Target, a DUF4145 domain-containing protein from Lactobacillaceae: MLAQFPNNSVRSFDPLIQKCSPRFVDLYNSAFDAEQNGHLDLAGMGYRASLEVLIKDWALQYSGESKDTISKYNLNNAISHFLQNDVAAFASSDVVREFGNDFTHWDRPDNFEAISYLSVIKTYMDIFINSVLIRLQISNPPAGRAHHSDSNNN

Starting design, a 67-residue minibinder: MTPQERVERAFREGAERFRRDHREKKREARAKNPDGRATRAQKRELGRFLLRKAREHLAEVARVARQ

Co-folded model of the target and the binder:
């Protein structure tokens, strides 16, 4: 859901995203709330953190790797290891990671330039989230013609 | 090469260029200052530059997708 509502709104996500990573949804919306309240450096850090949570929660459920192994990847390595075969997911998450890192050290964006950074982060995050959704849809196909399954009772 | 492969290449290569442009622009700003830190004006220029580059990347991907 795009942020077309008043500042007190939260972003909703597809049920498959919510089921896969409720922690991502919570953390993303914490970052979204921080942004709406003018805490732009916290928002940038939060969006970057939410990216890592979604990648790793997806990996826990679908990669076959153990939690201990997954927990040892830093974000850069998690992206490379889990997403390299999905061009949209890999490239978009890499942009989010790089721009989000700027909020964590050196000359972190001040409020004026942070608006531009957050715009980039959210744009590429949306591309990434959509790529994860596609993966989840492939892994959780509707039964038979069941995406029209409101017609199952025909 | 399939139409889907053309779009994917455009997205990947454009994202790599965008990330490279980001790092290069930061390096240039830092090199101009003795303490290695960007000034407020340089940070504003960086923000505008990055928005333009992101839009250019995604517009090019959209053009390739329509071919």
């Amino acid at each position: 859901m795009l942020a077309q509502f008043p500042n007190n709104s939260v972003r909703s996500f597809d049920p498959l995203i919510q089921k896969c990573s409720p922690r991502f949804v919570d953390l993303y919306n914490s970052a979204f709330d921080a942004e709406q309240n003018g805490h732009l450096d916290l928002a940038g850090m939060g969006y970057r953190a939410s990216l890592e949570v979604l990648i790793k929660d997806w990996a826990l459920q679908y990669s076959g790797e153990s939690k201990d192994t997954i927990s040892k990847y830093n974000l850069n390595n998690a992206i490379s290891h889990f997403l390299q075969n999905d061009v949209a997911a890999f490239a978009s998450s890499d942009v989010v990671r790089e721009f989000g890192n700027d909020f964590t050290h050196w000359d972190r964006p001040d409020n004026f330039e942070a608006i531009s950074y957050l715009s980039v982060i959210k744009t590429y995050m949306d591309i990434f989230i959509n790529s994860v959704l596609i993966r989840l849809q492939i892994s959780n196909p509707p039964a038979g013609r069941a995406h029209h399954s409101d017609s199952n009772n025909n | 090469m399939t139409p889907q492969e053309r779009v994917e290449r455009a997205f990947r290569e454009g994202a790599e260029r965008f990330r490279r442009d980001h790092r290069e622009k930061k390096r240039e700003a830092r090199a101009k200052n003795p303490d290695g830190r960007a000034t407020r004006a340089q940070k504003r220029e960086l923000g505008r530059f990055l928005l333009r580059k992101a839009r250019e990347h995604l517009a090019e991907v959209a053009r390739v997708a329509r071919q």

The site on the target was mostly helical. V87, A88, A91, V95, F99, Y117, V120, Y124 and I127 formed a largely hydrophobic surface, with acidic D94, E98 and D102 alongside. At one end lay the W106–D110 loop, followed by F112 and E113. The binder rested two helices on this site, and all mutations below were in the binder. Every structure and binding effect described here was computed, not measured.

## Candidate 1: F18L and R48L

With F18L in helix 1 and R48L in helix 2, predicted affinity rose sharply, and this became the running best. F18 had packed against the target's V95, F99, V120 and Y124, and the smaller leucine kept all but V120. Elsewhere, binder A15 gained contact with A91 and binder A54 with V120, so the helices may have seated better with less bulk beneath them. Position 48 only grazed the target's S116 before and after. Neither mutation was tested alone, so the credit could not be divided.

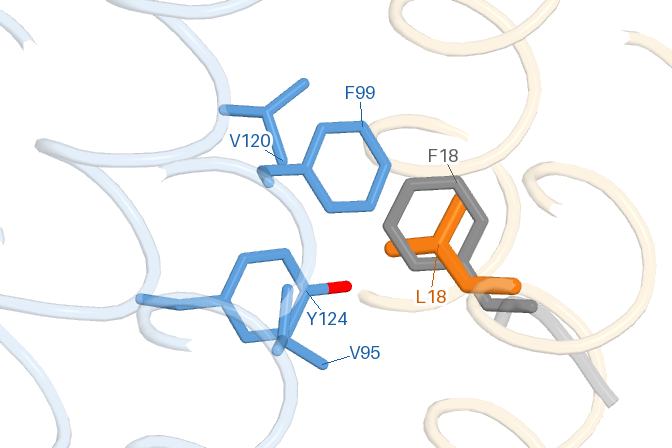
F18L beside V95, F99, V120 and Y124, with the old side chain gray, the new one orange and target residues blue. Throughout, dashed lines are the polar contacts of just the one model drawn; the description keeps to bonds found in a majority of the models.

## Candidate 2: R44W

R44W, in helix 2, ranked far lower than the running best. Tryptophan lay against the target's F112, as arginine had, but the binder lost its R19 salt bridge to E98, its K43 contact with D110 and its A54 contact with V120. The rigid ring may have nudged the whole binder out of position.

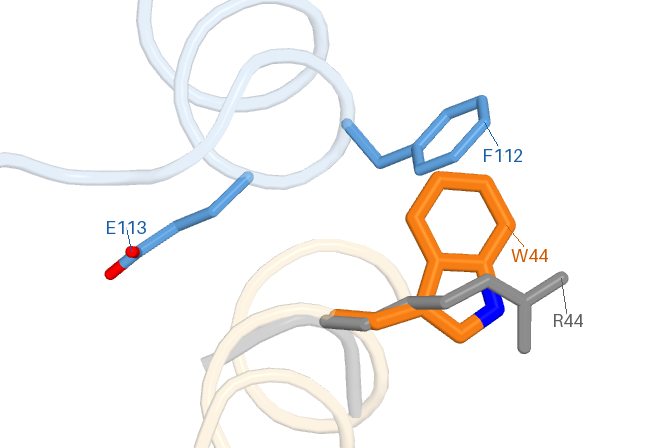
R44W with the target's F112 and E113.

## Candidate 3: L46W and L58E

Combining L46W and L58E in helix 2 gave a much poorer predicted binder. W46 packed on the target's E113, which leucine had hardly reached. Meanwhile, E58 met T123 and gave up leucine's packing on Y124 and I127. Putting a charge by that hydrophobic patch was a plausible cost, though the tryptophan may also have contributed.

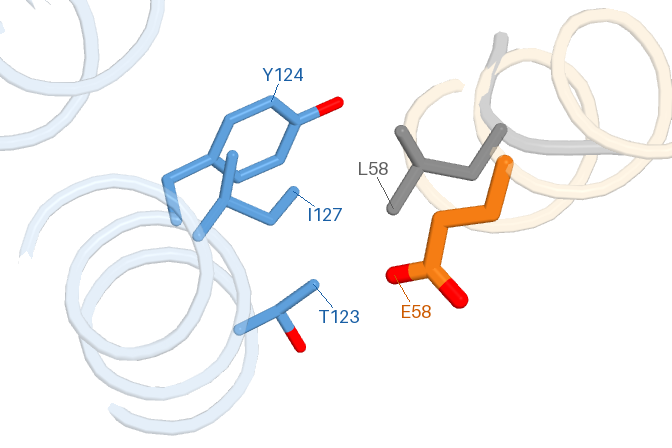
L58E near the target's T123, Y124 and I127.

## Candidate 4: F11A

Predicted binding was far weaker with F11A in helix 1, and no reliable pose emerged. The phenylalanine had nestled among the target's A88, A91, S92, Y124 and I127. A methyl group cannot fill the space of a ring, so this single mutation suggested that F11 was an anchor.

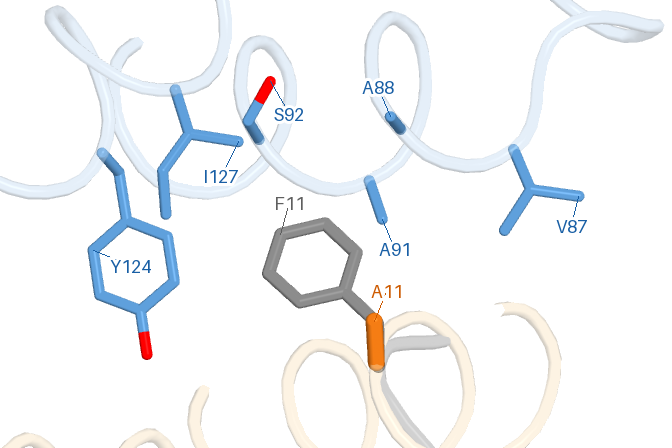
F11A laid onto the earlier design's pose, with the target's V87, A88, A91, S92, Y124 and I127.

## Candidate 5: K43R

K43R, in helix 2, ranked higher and became the running best. Lysine had formed a salt bridge with the target's D107 and packed on D110 and E113. Arginine instead hydrogen-bonded to the R108 backbone and added a salt bridge to its contact with E113. The charge was unchanged, so the gain probably came from the longer reach and broader hydrogen bonding of the guanidinium group.

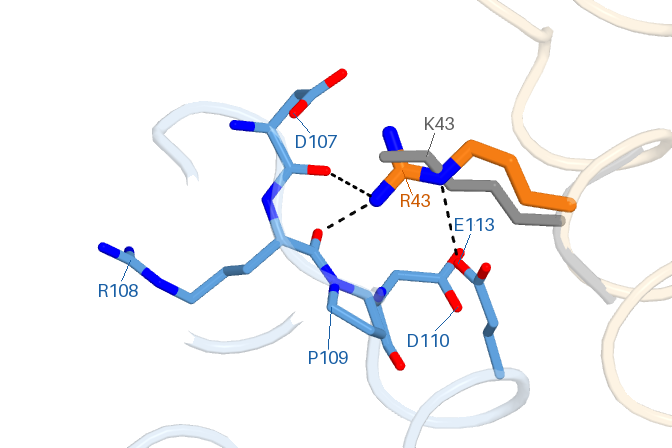
K43R beside the target's D107–D110 stretch and E113.

## Candidate 6: L48I

Predicted affinity fell with L48I in helix 2. Both side chains merely brushed the target's S116, so the contacts did not explain it. Isoleucine branches next to the backbone and generally suits helices less well than leucine, which may have mattered.

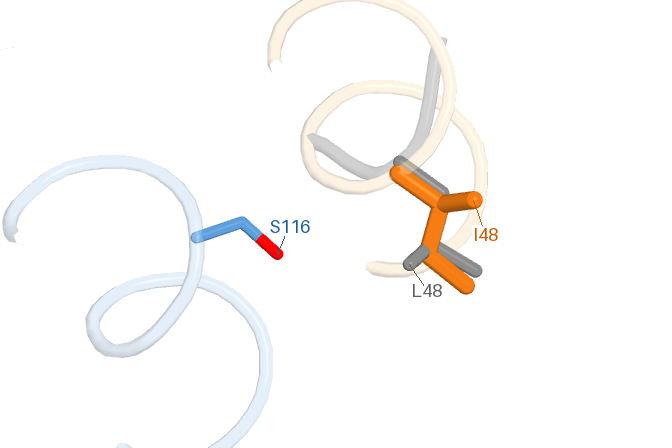
L48I with the target's S116.

## Candidate 7: R12I and R23K

The helix 1 pair R12I and R23K was expected to be a weaker binder than the running best. I12 packed on the target's V87, which arginine had only skimmed. K23 still lay against E98 but lacked arginine's salt bridge to it. That loss may have outweighed the new hydrophobic contact.

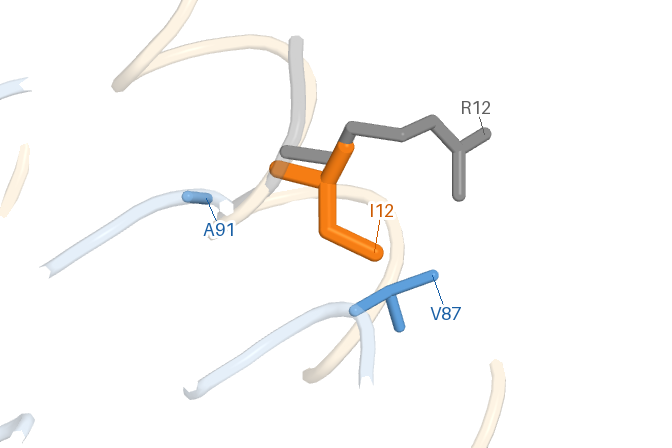
R12I near the target's V87 and A91.

## Candidate 8: R43K and L51H

R43K with L51H, both in helix 2, ranked lower. K43 kept the hydrogen bond to the target's R108 backbone but traded the E113 salt bridge for one with D107. H51 hydrogen-bonded to S119, in place of leucine's packing across S116, S119 and V120. Lysine had already ranked below arginine at 43, so the histidine's own effect was unclear, but its hydrogen bond did not make up the difference.

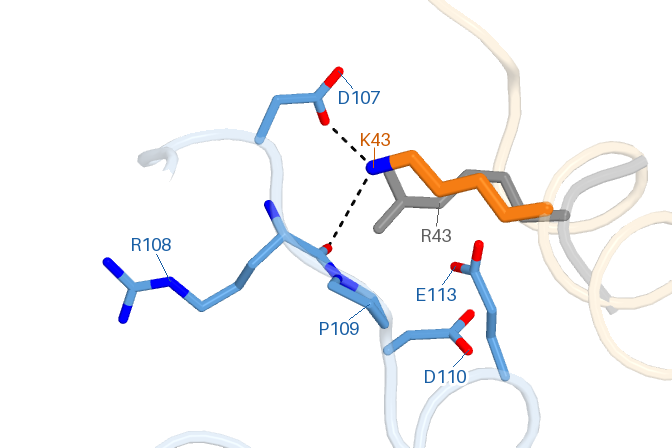
R43K alongside the target's D107–D110 stretch and E113.

## Candidate 9: E8V and R43H

With E8V in helix 1 and R43H in helix 2, predicted affinity dropped steeply, and the binder could not be placed with confidence. E8 had rested on the target's V87, while R43 had linked the R108 backbone and E113. Histidine is shorter and mostly uncharged, so it probably could not do arginine's job, although the valine could have shared the blame.

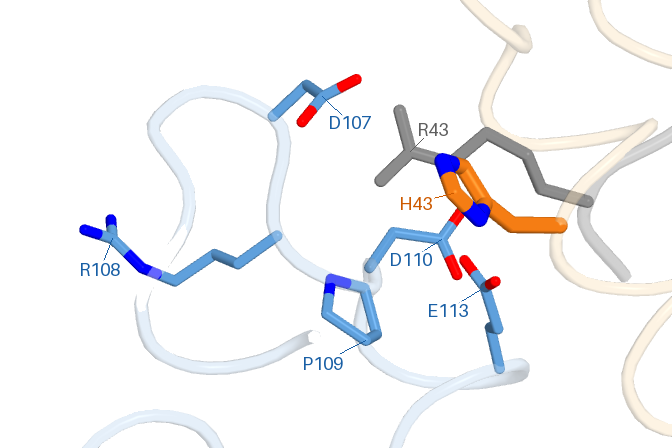
R43H laid onto the earlier design's pose, with the target's D107–D110 stretch and E113.

## Candidate 10: A15M and L18Y

A15M and L18Y together made a far poorer predicted binder, with no dependable pose. A15 had sat against the target's A91, and L18 against V95, F99 and Y124. Enlarging both on the same face of helix 1 likely crowded the interface, and tyrosine also brought a hydroxyl into nonpolar surroundings.

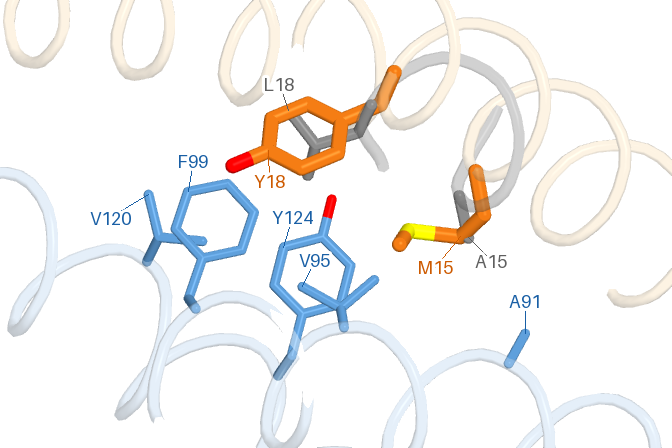
L18Y and A15M laid onto the earlier design's pose, with the target's A91, V95, F99, V120 and Y124.

## Candidate 11: L18T

L18T alone ranked far lower and also left the pose uncertain. Threonine is short, polar and less comfortable in a helix, so it probably could not replace leucine's packing on the target's V95, F99 and Y124. Of the residues tried here, only the fully nonpolar leucine and phenylalanine appeared in well-defined complexes.

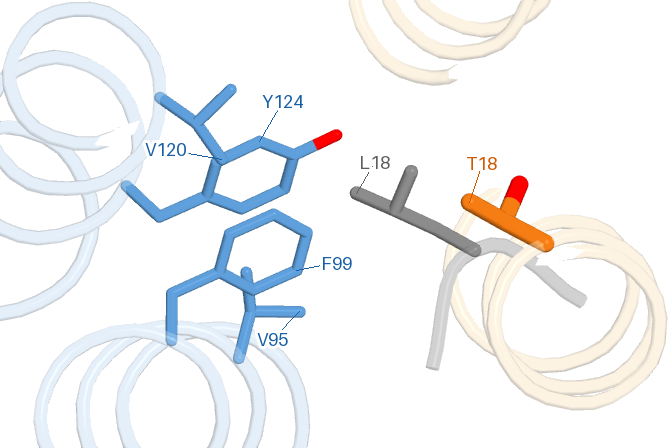
L18T laid onto the earlier design's pose, with the target's V95, F99, V120 and Y124.

## Candidate 12: R19M and R30Q

Predicted binding was stronger with R19M and R30Q in helix 1, making this the running best. R19 had formed salt bridges with the target's D94 and E98, but also sat close to the like-charged R97. Methionine kept the packing on D94, V95 and E98 without that repulsion, which may have been the benefit. Q30 gave up a salt bridge to D107 and scarcely reached it, and binder A15 lost contact with A91. Whichever mutation drove the gain, those salt bridges were dispensable in this combination.

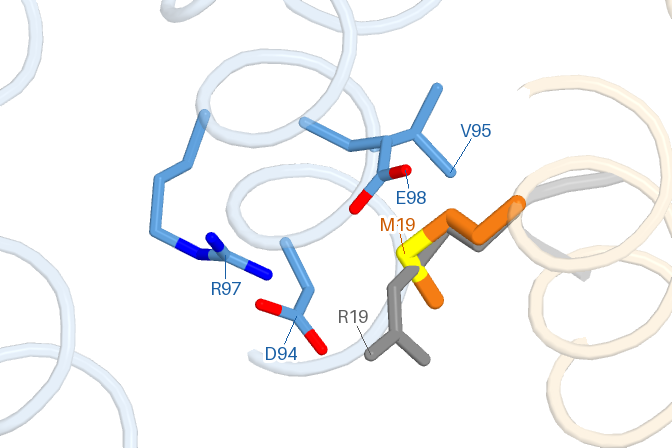
R19M with the target's D94, V95, R97 and E98.

## Candidate 13: A54L

A54L, in helix 2, was expected to be a much weaker binder. Alanine had fitted against the target's V120 and Y124, whereas leucine kept only V120. Over on helix 1, L18 lost V95, and H22 lost both its hydrogen bond and its packing with E98. The larger side chain seemed to act as a wedge, lifting other parts of the binder away.

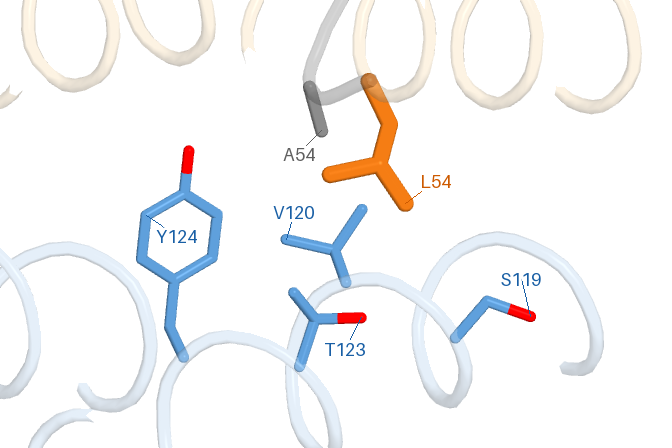
A54L near the target's S119, V120, T123 and Y124.

## Candidate 14: R37Y and L58F

R37Y in the connecting loop, with L58F in helix 2, ranked far lower. Y37 packed on the target's W106, which arginine had hardly touched, and F58 added T123 to leucine's contacts with Y124 and I127. However, binder L51 lost S119 and binder A54 lost Y124. One or both rings may have gained local contact at the expense of how helix 2 sat.

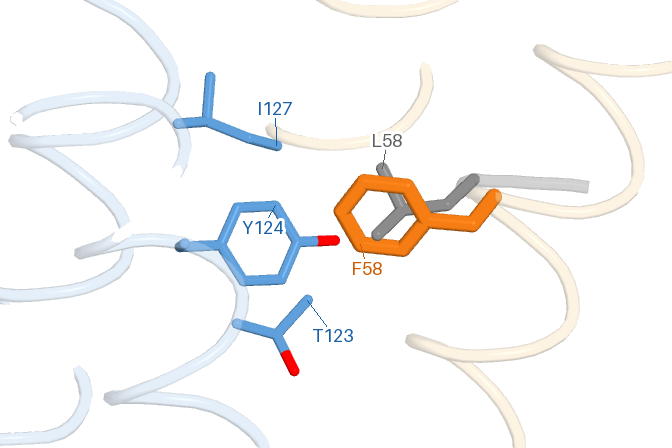
L58F with the target's T123, Y124 and I127.

## Candidate 15: K26N and R40Y

Predicted affinity fell a long way with K26N in helix 1 and R40Y in helix 2. K26 had formed a salt bridge with the target's D102, which asparagine barely reached. R40 had paired with D110 and packed on F112, while tyrosine found no lasting contact. Removing both positive charges from this acidic region was the likely cause.

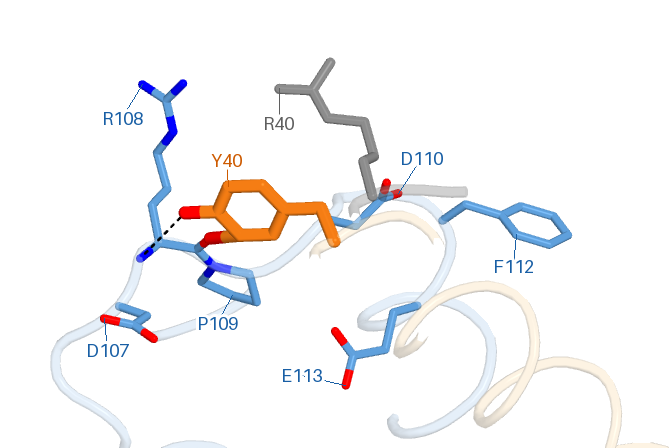
R40Y beside the target's D107–D110 stretch, F112 and E113.

## Candidate 16: R23M and G47M

R23M in helix 1 plus G47M in helix 2 gave far weaker predicted binding and no trustworthy pose. Methionine could not reproduce R23's salt bridge to the target's E98. G47 had been just within reach of S116 and Y117, where a long side chain may have had no room. Either mutation could have been responsible.

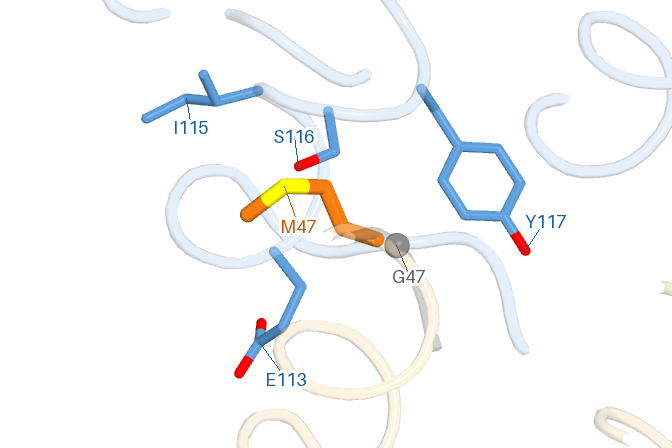
G47M laid onto the earlier design's pose, with the target's E113, I115, S116 and Y117.

## Candidate 17: R40T and L50N

The helix 2 pair R40T and L50N was a poorer predicted binder. T40 lost the salt bridge to the target's D110 and the packing on F112. N50 still touched F99, but a polar amide is a less natural partner for that ring than leucine. Binder R23 gained packing on E98 and L48 on F112, while H22 lost its hydrogen bond to E98, L51 lost S119 and A54 lost V120, suggesting a shift across the interface.

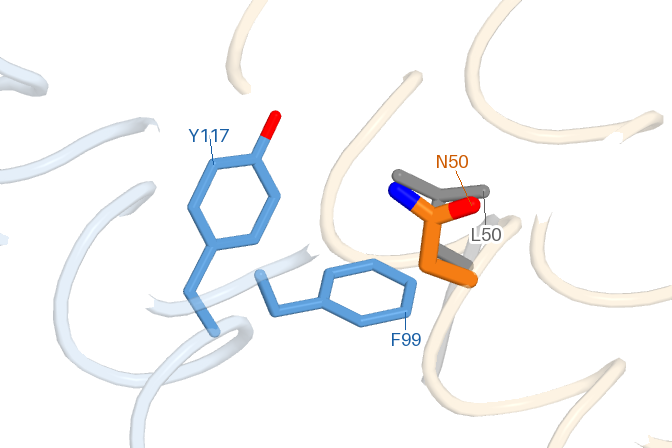
L50N with the target's F99 and Y117.

## Candidate 18: R23K and K26P

With R23K and K26P in helix 1, the design ranked far lower and adopted a different pose. The salt bridges to the target's E98 and D102 disappeared, and neither new residue held a steady contact. Proline lacks a backbone NH and tends to break helices, so it may have distorted helix 1 as well as removing a charge.

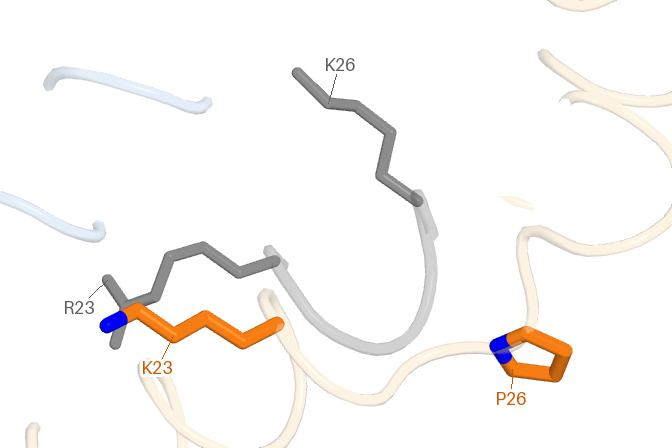
K26P and R23K, with the old binder laid onto the new pose and no target residue close enough to draw.

## Candidate 19: R44K and L58S

R44K and L58S, both in helix 2, lowered predicted affinity. K44 preserved the packing on the target's F112, but S58 left Y124 and I127 and only grazed T123. Binder A54 also lost Y124, while R23 gained packing on E98. The loss of hydrophobic contact near Y124 seemed the likelier cause, though serine was not tested alone.

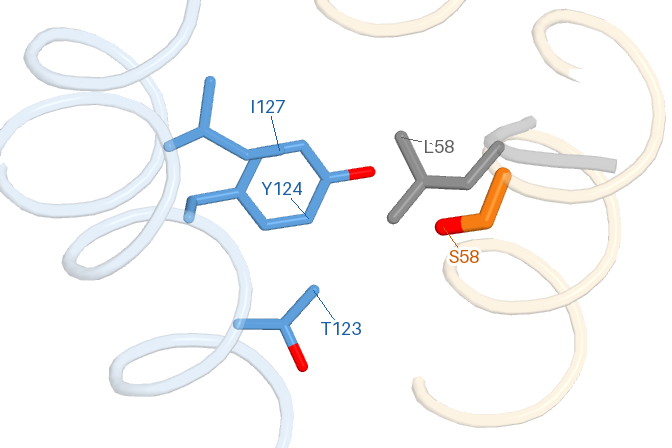
L58S near the target's T123, Y124 and I127.

## What the predictions favored

The best design was candidate 12, which carried F18L, R19M, R30Q, K43R and R48L. It ranked far higher than the start and had a confidently predicted interface.

Final sequence: MTPQERVERAFREGAERLMRDHREKKREAQAKNPDGRATRAQRRELGLFLLRKAREHLAEVARVARQ

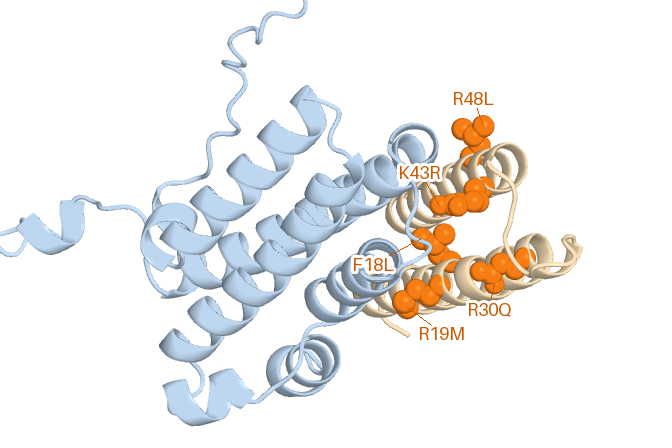
The final complex, with the target pale blue, the binder pale orange and side chains that differ from the start as orange spheres.

On the target's hydrophobic surface, the predictions favored nonpolar side chains of the right size. Binder F11 supplied a large ring among A88, A91, S92, Y124 and I127, L18 met V95, F99 and Y124, and a small A54 fitted against V120 and Y124. Leucines at 50, 51 and 58 completed this face, though they were only varied in pairs with other positions. Binder H22 hydrogen-bonded to E98 and D102, and H57 to Y124, but neither was mutated.

Along the acidic edge, the better predicted binders kept long, positive side chains: R23 for E98, K26 for D102, R40 for D110 and R43 beside E113. Arginine ranked above lysine at 43, although its salt bridge and backbone hydrogen bond were absent from the final model. Position 19, near the target's R97, accepted a neutral methionine.

The predictions argued most clearly against shrinking 11, threonine at 18, tryptophan at 44, isoleucine at 48 and extra bulk at 54. The paired mutations also cautioned against crowding 15 or 47, placing polar residues on the hydrophobic face, and putting proline in helix 1.